# Reshaping a minibinder for an SCP domain-containing protein

The starting design is a helical, 63-residue minibinder that sits against an SCP domain-containing protein from Alphaproteobacteria. All structures and binding outcomes here are computed predictions, with no laboratory measurement behind them.

Target: MRFVLLAFSLAGLAYAQDVALGPPVGPTVAAATVRTAPATEPADVSGMLDAHNQVRSRLGLQPLMWSADLTDTARSTARKASQGACTMASTANAVRDQDVSLHWASSLRRLGGVDAVQDISAAYVVSRWREGRPAYDAASGACQAGSSQCAAYARIVAPDNRELGCARLICPSQAQIWTCQYRK

Starting binder: MNAEEFFEKLEKVFIENGIPFEINGVSEVLDAFKVTEDKVLDGDSELYEELLKFAEKILKKKR

Here is the predicted structure of the unmutated complex.
């Protein structure tokens, strides 16, 4: 399955022909069109789909599918949120009225350590969003107290969600922004 | 004190207690104080001073 990512991203020759390149690699009279490869998650958010679907599988929910256009939206949201100082406050404020799950983390240097970006995985991000579960009511699908982490958990486990797209952005401050967008 | 100054001071509380400054840790503090993120983003100095005292208390206990 991960092999499809590499074939789609590396082979400007074999598979990246949707725009204008599809038939030249093996020009034949065959009218067979290039089949659209399944959408795959970018490498910098690798594991997001799997982490979501592990949670959903344990709850008996239908798995999500990756969406390229939701990924583009998530990337645009992350870029907009990163404008200016890319602080927790400015980032949270930039997305506060949007249906988006957000994770923000500072650089490692703020812990008195080496100046670096935190080593955060997609599974870690999903595990942090799962901390919103205690405020979630499965029967109503509502969050008590309006917790932002509960809202993120609710999006992971929403029974009618079908698609997922996510992006990750590293700010000049070495803070990082993760965004996920969902669609029924 | 505005929201940016508040979050900067809150970050120092996290750092002083050896806790990574991430949005989930802030959300835990807000949930324990029973205040929404929106109220904090739009908060005033009285709320922020109370919330910083609260954060100092609960984050010190998590060490």
């Amino acid at each position: 399955m991960r092999f499809v990512l590499l074939a789609f991203s590396l082979a400007g020759l074999a598979y990246a022909q949707d725009v204008a390149l599809g038939p030249p690699v093996g020009p034949t009279v065959a009218a067979a069109t290039v089949r659209t490869a399944p959408a795959t998650e970018p490498a910098d958010v690798s594991g997001m789909l799997d982490a979501h679907n592990q949670v959903r599988s344990r709850l008996g929910l239908q798995p999500l599918m990756w969406s390229a256009d939701l990924t583009d939206t998530a990337r645009s949201t992350a870029r907009k949120a990163s404008q200016g100082a890319c602080t927790m406050a400015s980032t949270a404020n930039a997305v506060r009225d949007q249906d988006v799950s957000l994770h923000w983390a500072s650089s490692l240097r703020r812990l008195g350590g080496v100046d670096a970006v935190q080593d955060i995985s997609a599974a870690y991000v999903v595990s942090r969003w799962r901390e919103g579960r205690p405020a979630y009511d499965a029967a109503s699908g509502a969050c008590q107290a309006g917790s932002s982490q509960c809202a993120a958990y609710a999006r992971i486990v929403a029974p009618d969600n079908r698609e997922l797209g996510c992006a990750r952005l590293i700010c000049p401050s070495q803070a990082q922004i993760w965004t996920c967008q969902y669609r029924k | 004190m505005n929201a940016e100054e508040f979050f900067e001071k809150l970050e120092k509380v996290f750092i002083e207690n050896g806790i990574p400054f991430e949005i989930n840790g802030v959300s835990e503090v807000l949930d324990a104080f029973k205040v929404t993120e929106d109220k904090v983003l739009d908060g005033d100095s009285e709320l922020y001073e109370e919330l910083l005292k609260f954060a100092e208390k609960i984050l010190k206990k998590k060490r």

Binder Phe21 to Ile23 run alongside target Trp104 to Ser106, joined by backbone hydrogen bonds. Binder Phe7, Phe21, Ile23 and Val26 gather around target Met88, while binder Asp38 and Asp42 form salt bridges with target Arg96.

Every replacement is in the binder, and each mutant is compared with the parent sequence, the best design so far.

## p.Ile15Ala

Ile15, in helix 1, has no steady target contact, so what does trimming it do? Predicted affinity is about the same. Ala15 also stays clear of the target, suggesting the bulk is dispensable, and binder Asn24 gains a hydrogen bond to target Glu131.

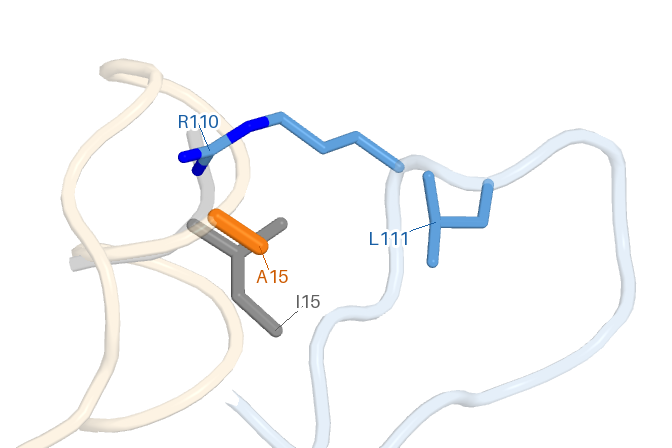
p.Ile15Ala near target Arg110 and Leu111, with the old side chain gray, the new one orange and target residues blue. Dashes in these pictures mark polar contacts in a single prediction; the text follows the consensus of the predictions, so the two can differ.

## p.Lys57Glu

What about reversing the charge of Lys57, a helix 4 residue without a steady target partner? The mutant badly underperforms in silico. It has no reliable binding pose, and the contacts do not explain why.

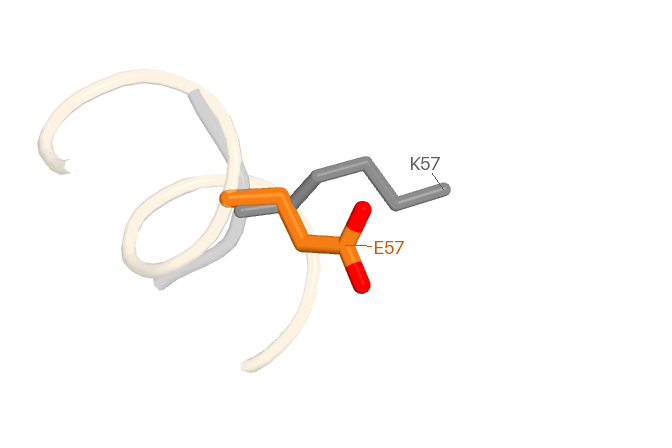
p.Lys57Glu overlaid on the parent's pose.

## p.Val13Ile/p.Ser27Phe/p.Glu37Lys

Val13 has no lasting target contact, Ser27 in helix 2 hydrogen-bonds to target Ser148 and touches Gln149, and Glu37 in helix 3 grazes target Ala92 and Ser148. How does replacing them together fare? Predicted affinity is higher, and this mutant becomes the parent sequence.

Phe27 rests against target Ser148 and Gln149, the Lys37 backbone hydrogen-bonds to Ser148, and Ile13 stays off the interface. Binder Glu28 gains a salt bridge to target Arg128. Broader packing by the aromatic ring may help, but no replacement can be credited alone.

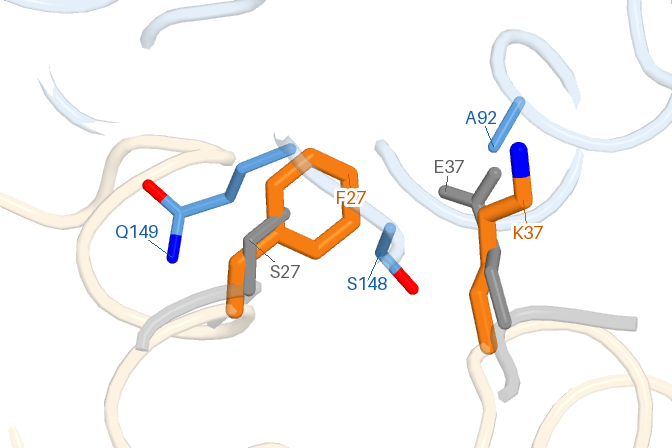
p.Ser27Phe/p.Glu37Lys with target Ala92, Ser148 and Gln149.

## p.Ile19Thr/p.Glu28Phe/p.Asp42Leu

Loop residue Ile19 has no steady partner, Glu28 pairs with target Arg128 near the like-charged Glu131, and Asp42 pairs with target Arg96. What follows when all three change? Predicted affinity is far lower, with no dependable pose. Losing the salt bridges is a plausible cause.

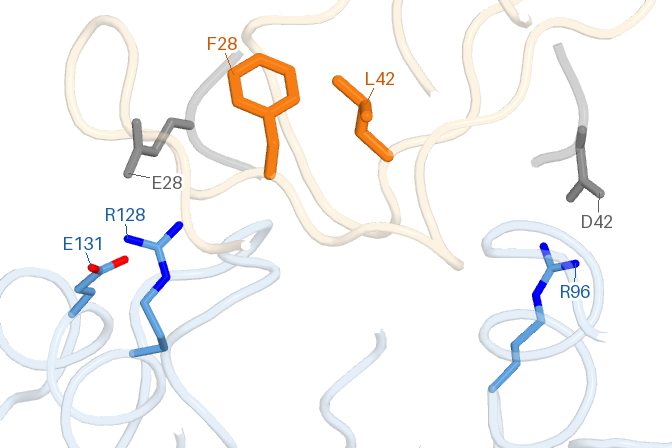
p.Glu28Phe/p.Asp42Leu overlaid on the parent's pose, with target Arg96, Arg128 and Glu131.

## p.Glu4Pro

Glu4, in helix 1, touches and hydrogen-bonds to target Thr87. What does proline do here? The mutant performs much like the parent sequence in silico. Pro4 makes no steady target contact, so that hydrogen bond appears to contribute little.

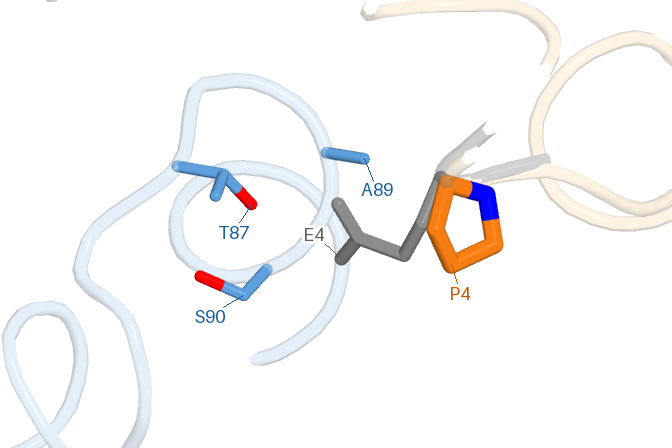
p.Glu4Pro with target Thr87, Ala89 and Ser90.

## p.Ile15Val

In the current parent sequence, Ile15 leans on target Leu111. How does the smaller valine compare? Expected affinity is essentially unchanged. Val15 touches target Arg110 and Leu111, and the position again seems tolerant of size.

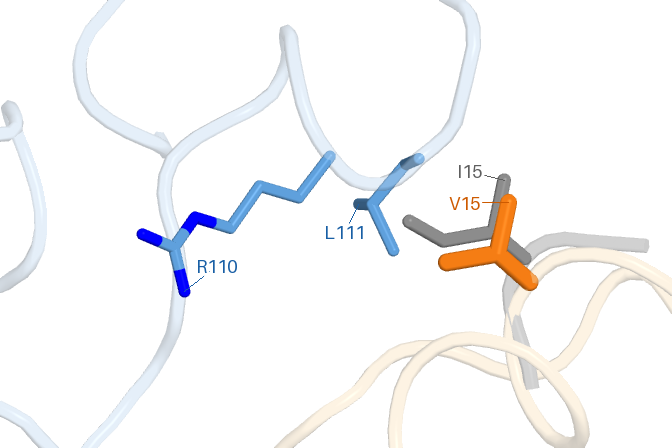
p.Ile15Val with target Arg110 and Leu111.

## p.Asp38Lys

Asp38, in helix 3, lies against target Arg96 in a salt bridge. What if it turns positive? The replacement is expected to reduce affinity sharply. No convincing pose emerges, probably because lysine repels the arginine that aspartate attracted.

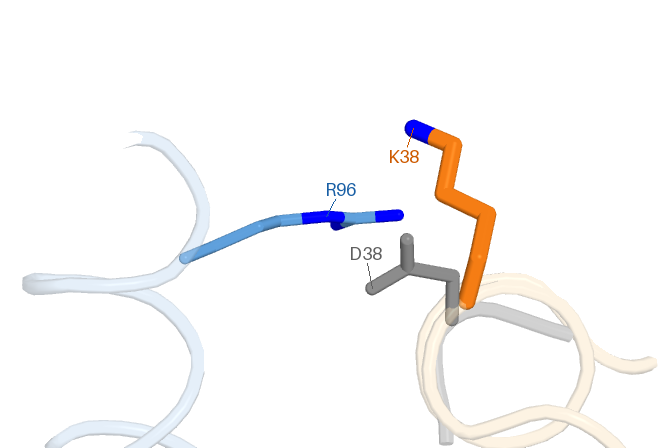
p.Asp38Lys overlaid on the parent's pose, with target Arg96.

## p.Asp31Glu

Does length matter at Asp31, a helix 2 acid hydrogen-bonded to target Gln149? Predicted affinity hardly moves. Glu31 bonds to target Ser147 and the backbone of Ser148 and Gln149, apparently an even trade along the same stretch.

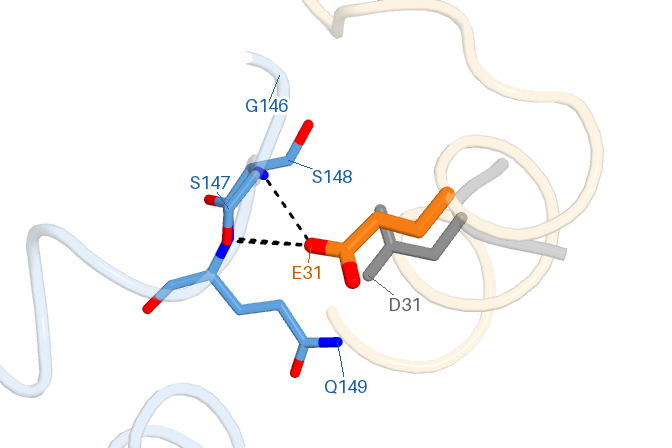
p.Asp31Glu with target Gly146 through Gln149.

## p.Asp42Ile

Asp42 is the other helix 3 acid paired with target Arg96. What happens when it alone becomes hydrophobic? This mutant underperforms by a wide margin in silico and cannot be placed with confidence. Isoleucine cannot offset the arginine's charge, which suggests the salt bridge matters even with binder Asp38 present.

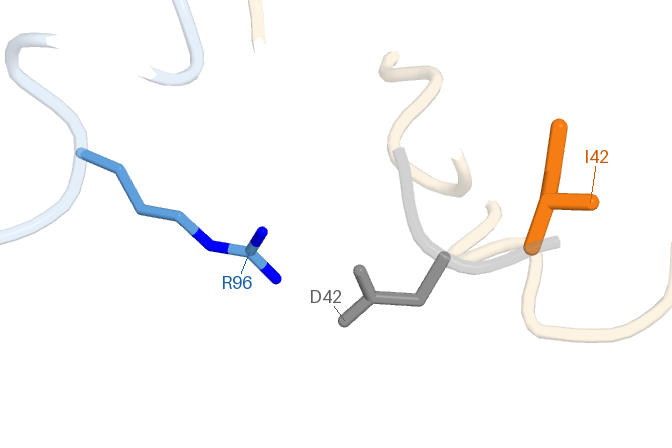
p.Asp42Ile overlaid on the parent's pose, with target Arg96.

## p.Glu4Leu/p.Phe21Leu/p.Glu22Asp

Glu4 bonds to target Thr87, and loop residue Phe21 contacts target Met88, Trp104 and Ser106. Its neighbor Glu22 touches target His103 and Ala105, hydrogen-bonds to Tyr124 and pairs with Arg128. What do two leucines and a shorter acid bring? Predicted affinity is much lower.

Leu4 touches target Ala89 instead. Leu21 keeps its backbone bonds but loses target Met88, while Asp22 keeps its polar links but no longer nestles against target Tyr124. Binder Ile23 also loses its packing against target Trp104. Looser packing is the likely cost, though the blame cannot be divided.

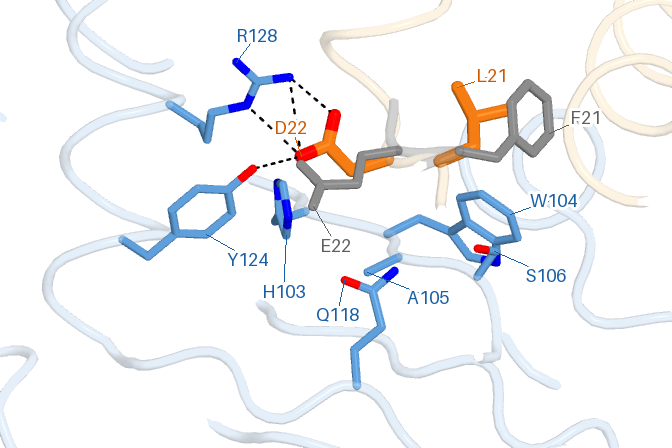
p.Phe21Leu/p.Glu22Asp with target residues including Trp104, Ser106, Tyr124 and Arg128.

## p.Phe21Tyr

What if Phe21, against target Met88, Trp104 and Ser106, gains a hydroxyl? The mutant is roughly level with the parent sequence in silico. Tyr21 preserves the packing and backbone bonds, so the shared aromatic ring is probably what counts.

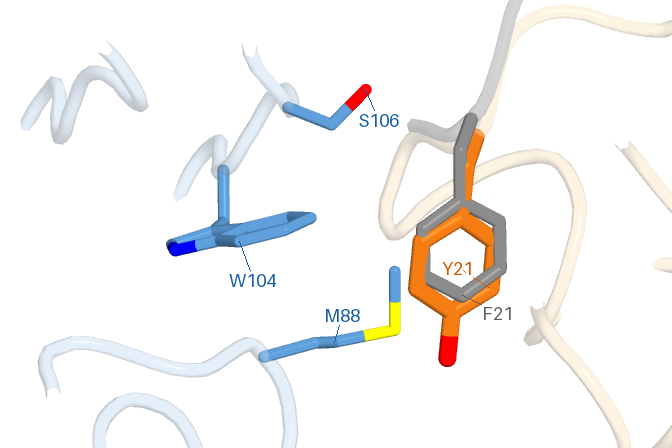
p.Phe21Tyr with target Met88, Trp104 and Ser106.

## p.Ile15Val/p.Asn24Gln/p.Asp31Val

Ile15 touches target Leu111, Asn24 hydrogen-bonds to the target's Arg128 backbone and Gln149, and Asp31 also bonds to target Gln149. How does this combination do? It is expected to reduce affinity greatly, and its pose is uncertain. Since p.Ile15Val was neutral alone, suspicion falls on disturbed hydrogen bonding at binder position 24, 31 or both.

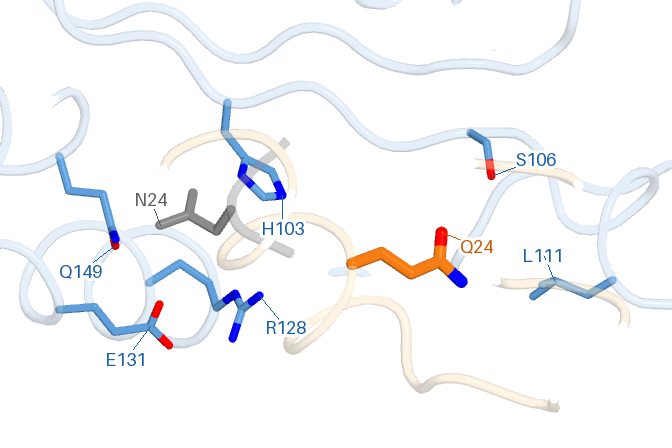
p.Asn24Gln overlaid on the parent's pose, with target residues including His103, Arg128 and Gln149.

## p.Glu22Met/p.Asp31Glu/p.Asp42Gln

Binder Glu22, Asp31 and Asp42 engage target Arg128, Gln149 and Arg96, respectively. What if only position 31 stays acidic? Predicted affinity is far lower, and no trustworthy pose appears. Glu31 was tolerated alone, so removing the charge facing either or both arginines is the likelier cause.

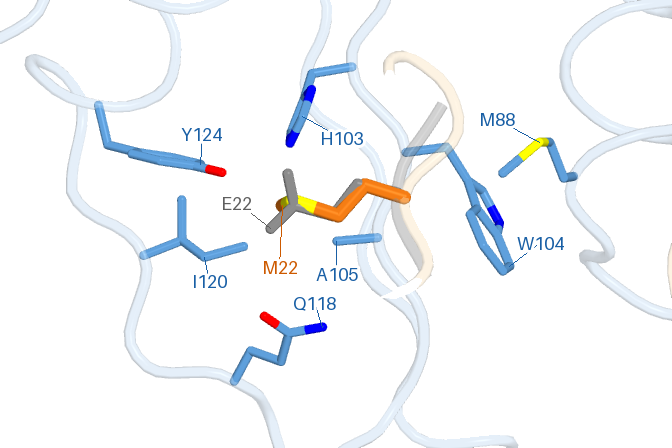
p.Glu22Met overlaid on the parent's pose, with target residues including His103, Ala105 and Tyr124.

## p.Ile19Leu/p.Leu41Asp/p.Asp42Pro

Ile19 lacks a steady partner, Leu41 sits against target Ala89 and Arg96, and Asp42 pairs with that arginine. Where do these replacements lead? The mutant heavily underperforms in silico. None of the new residues keeps steady contact with the target. Helix 3 probably suffers from losing both packing and a salt bridge, and proline may distort it.

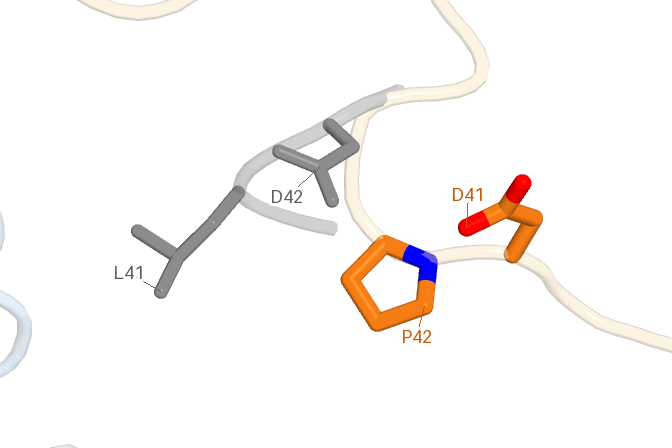
p.Leu41Asp/p.Asp42Pro, with the parent binder overlaid on the mutant's pose.

## p.Pro20Ile

Loop residue Pro20 only brushes target Gln118. Does isoleucine make a difference? Predicted affinity stays about where it was. Ile20 settles against target Gln118 while binder Asn24 loses its bond to target Gln149, changes that may be minor or may cancel.

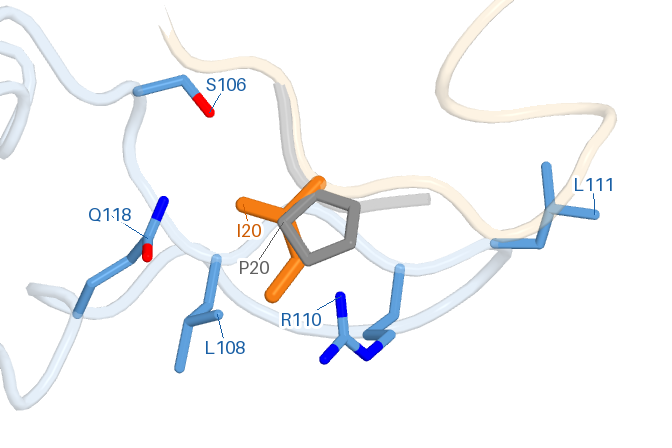
p.Pro20Ile with target residues including Ser106, Leu111 and Gln118.

## p.Ile19Phe

What does an aromatic ring do in place of Ile19, which has no steady target contact? The mutant outperforms the parent sequence in silico and takes its place. Phe19 has no steady target contact either, and binder Glu28 loses both its salt bridge to target Arg128 and its proximity to Glu131. The contacts do not clearly explain the gain, though the ring might brace the binder's loop.

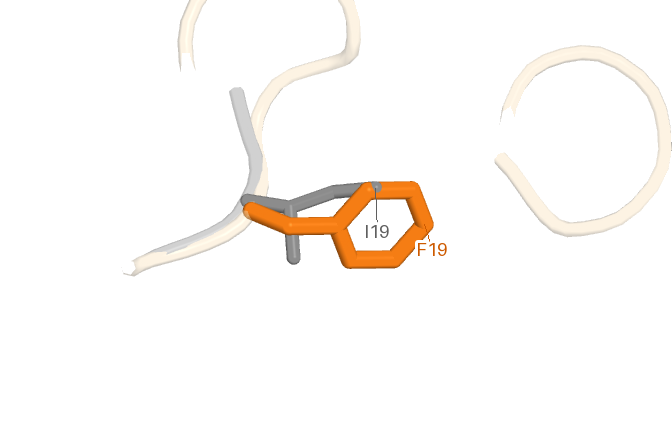
Close-up of p.Ile19Phe.

## What this target wants from a binder

The best design carries p.Val13Ile/p.Ile19Phe/p.Ser27Phe/p.Glu37Lys. Its predicted affinity is higher than the starting design's, and its interface is modelled with confidence.

Final binder: MNAEEFFEKLEKIFIENGFPFEINGVFEVLDAFKVTKDKVLDGDSELYEELLKFAEKILKKKR

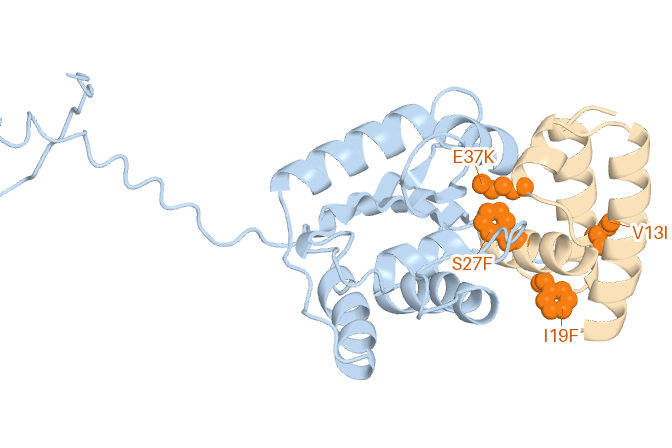
The final complex, with the target pale blue, the binder pale orange and side chains that differ from the start as orange spheres.

The predictions favor a hydrophobic cluster of binder Phe7, Ile23, Val26 and an aromatic residue 21 around target Met88, alongside backbone pairing with target Trp104 and Ser106. They also favor binder Asp38, Leu41 and Asp42 around target Arg96. Binder Glu22, facing target Tyr124 and Arg128, and binder Asn24 look worth keeping, though like Leu41 they were changed only in combinations.

Phenylalanine is favored at binder position 19 and, together with Ile13 and Lys37, at 27. Either acid suits position 31, while positions 4, 15 and 20 allow some variation. The predictions argue against removing the acids that face target Arg96, thinning the packing around target Met88 and Trp104, or reversing the charge of binder Lys57.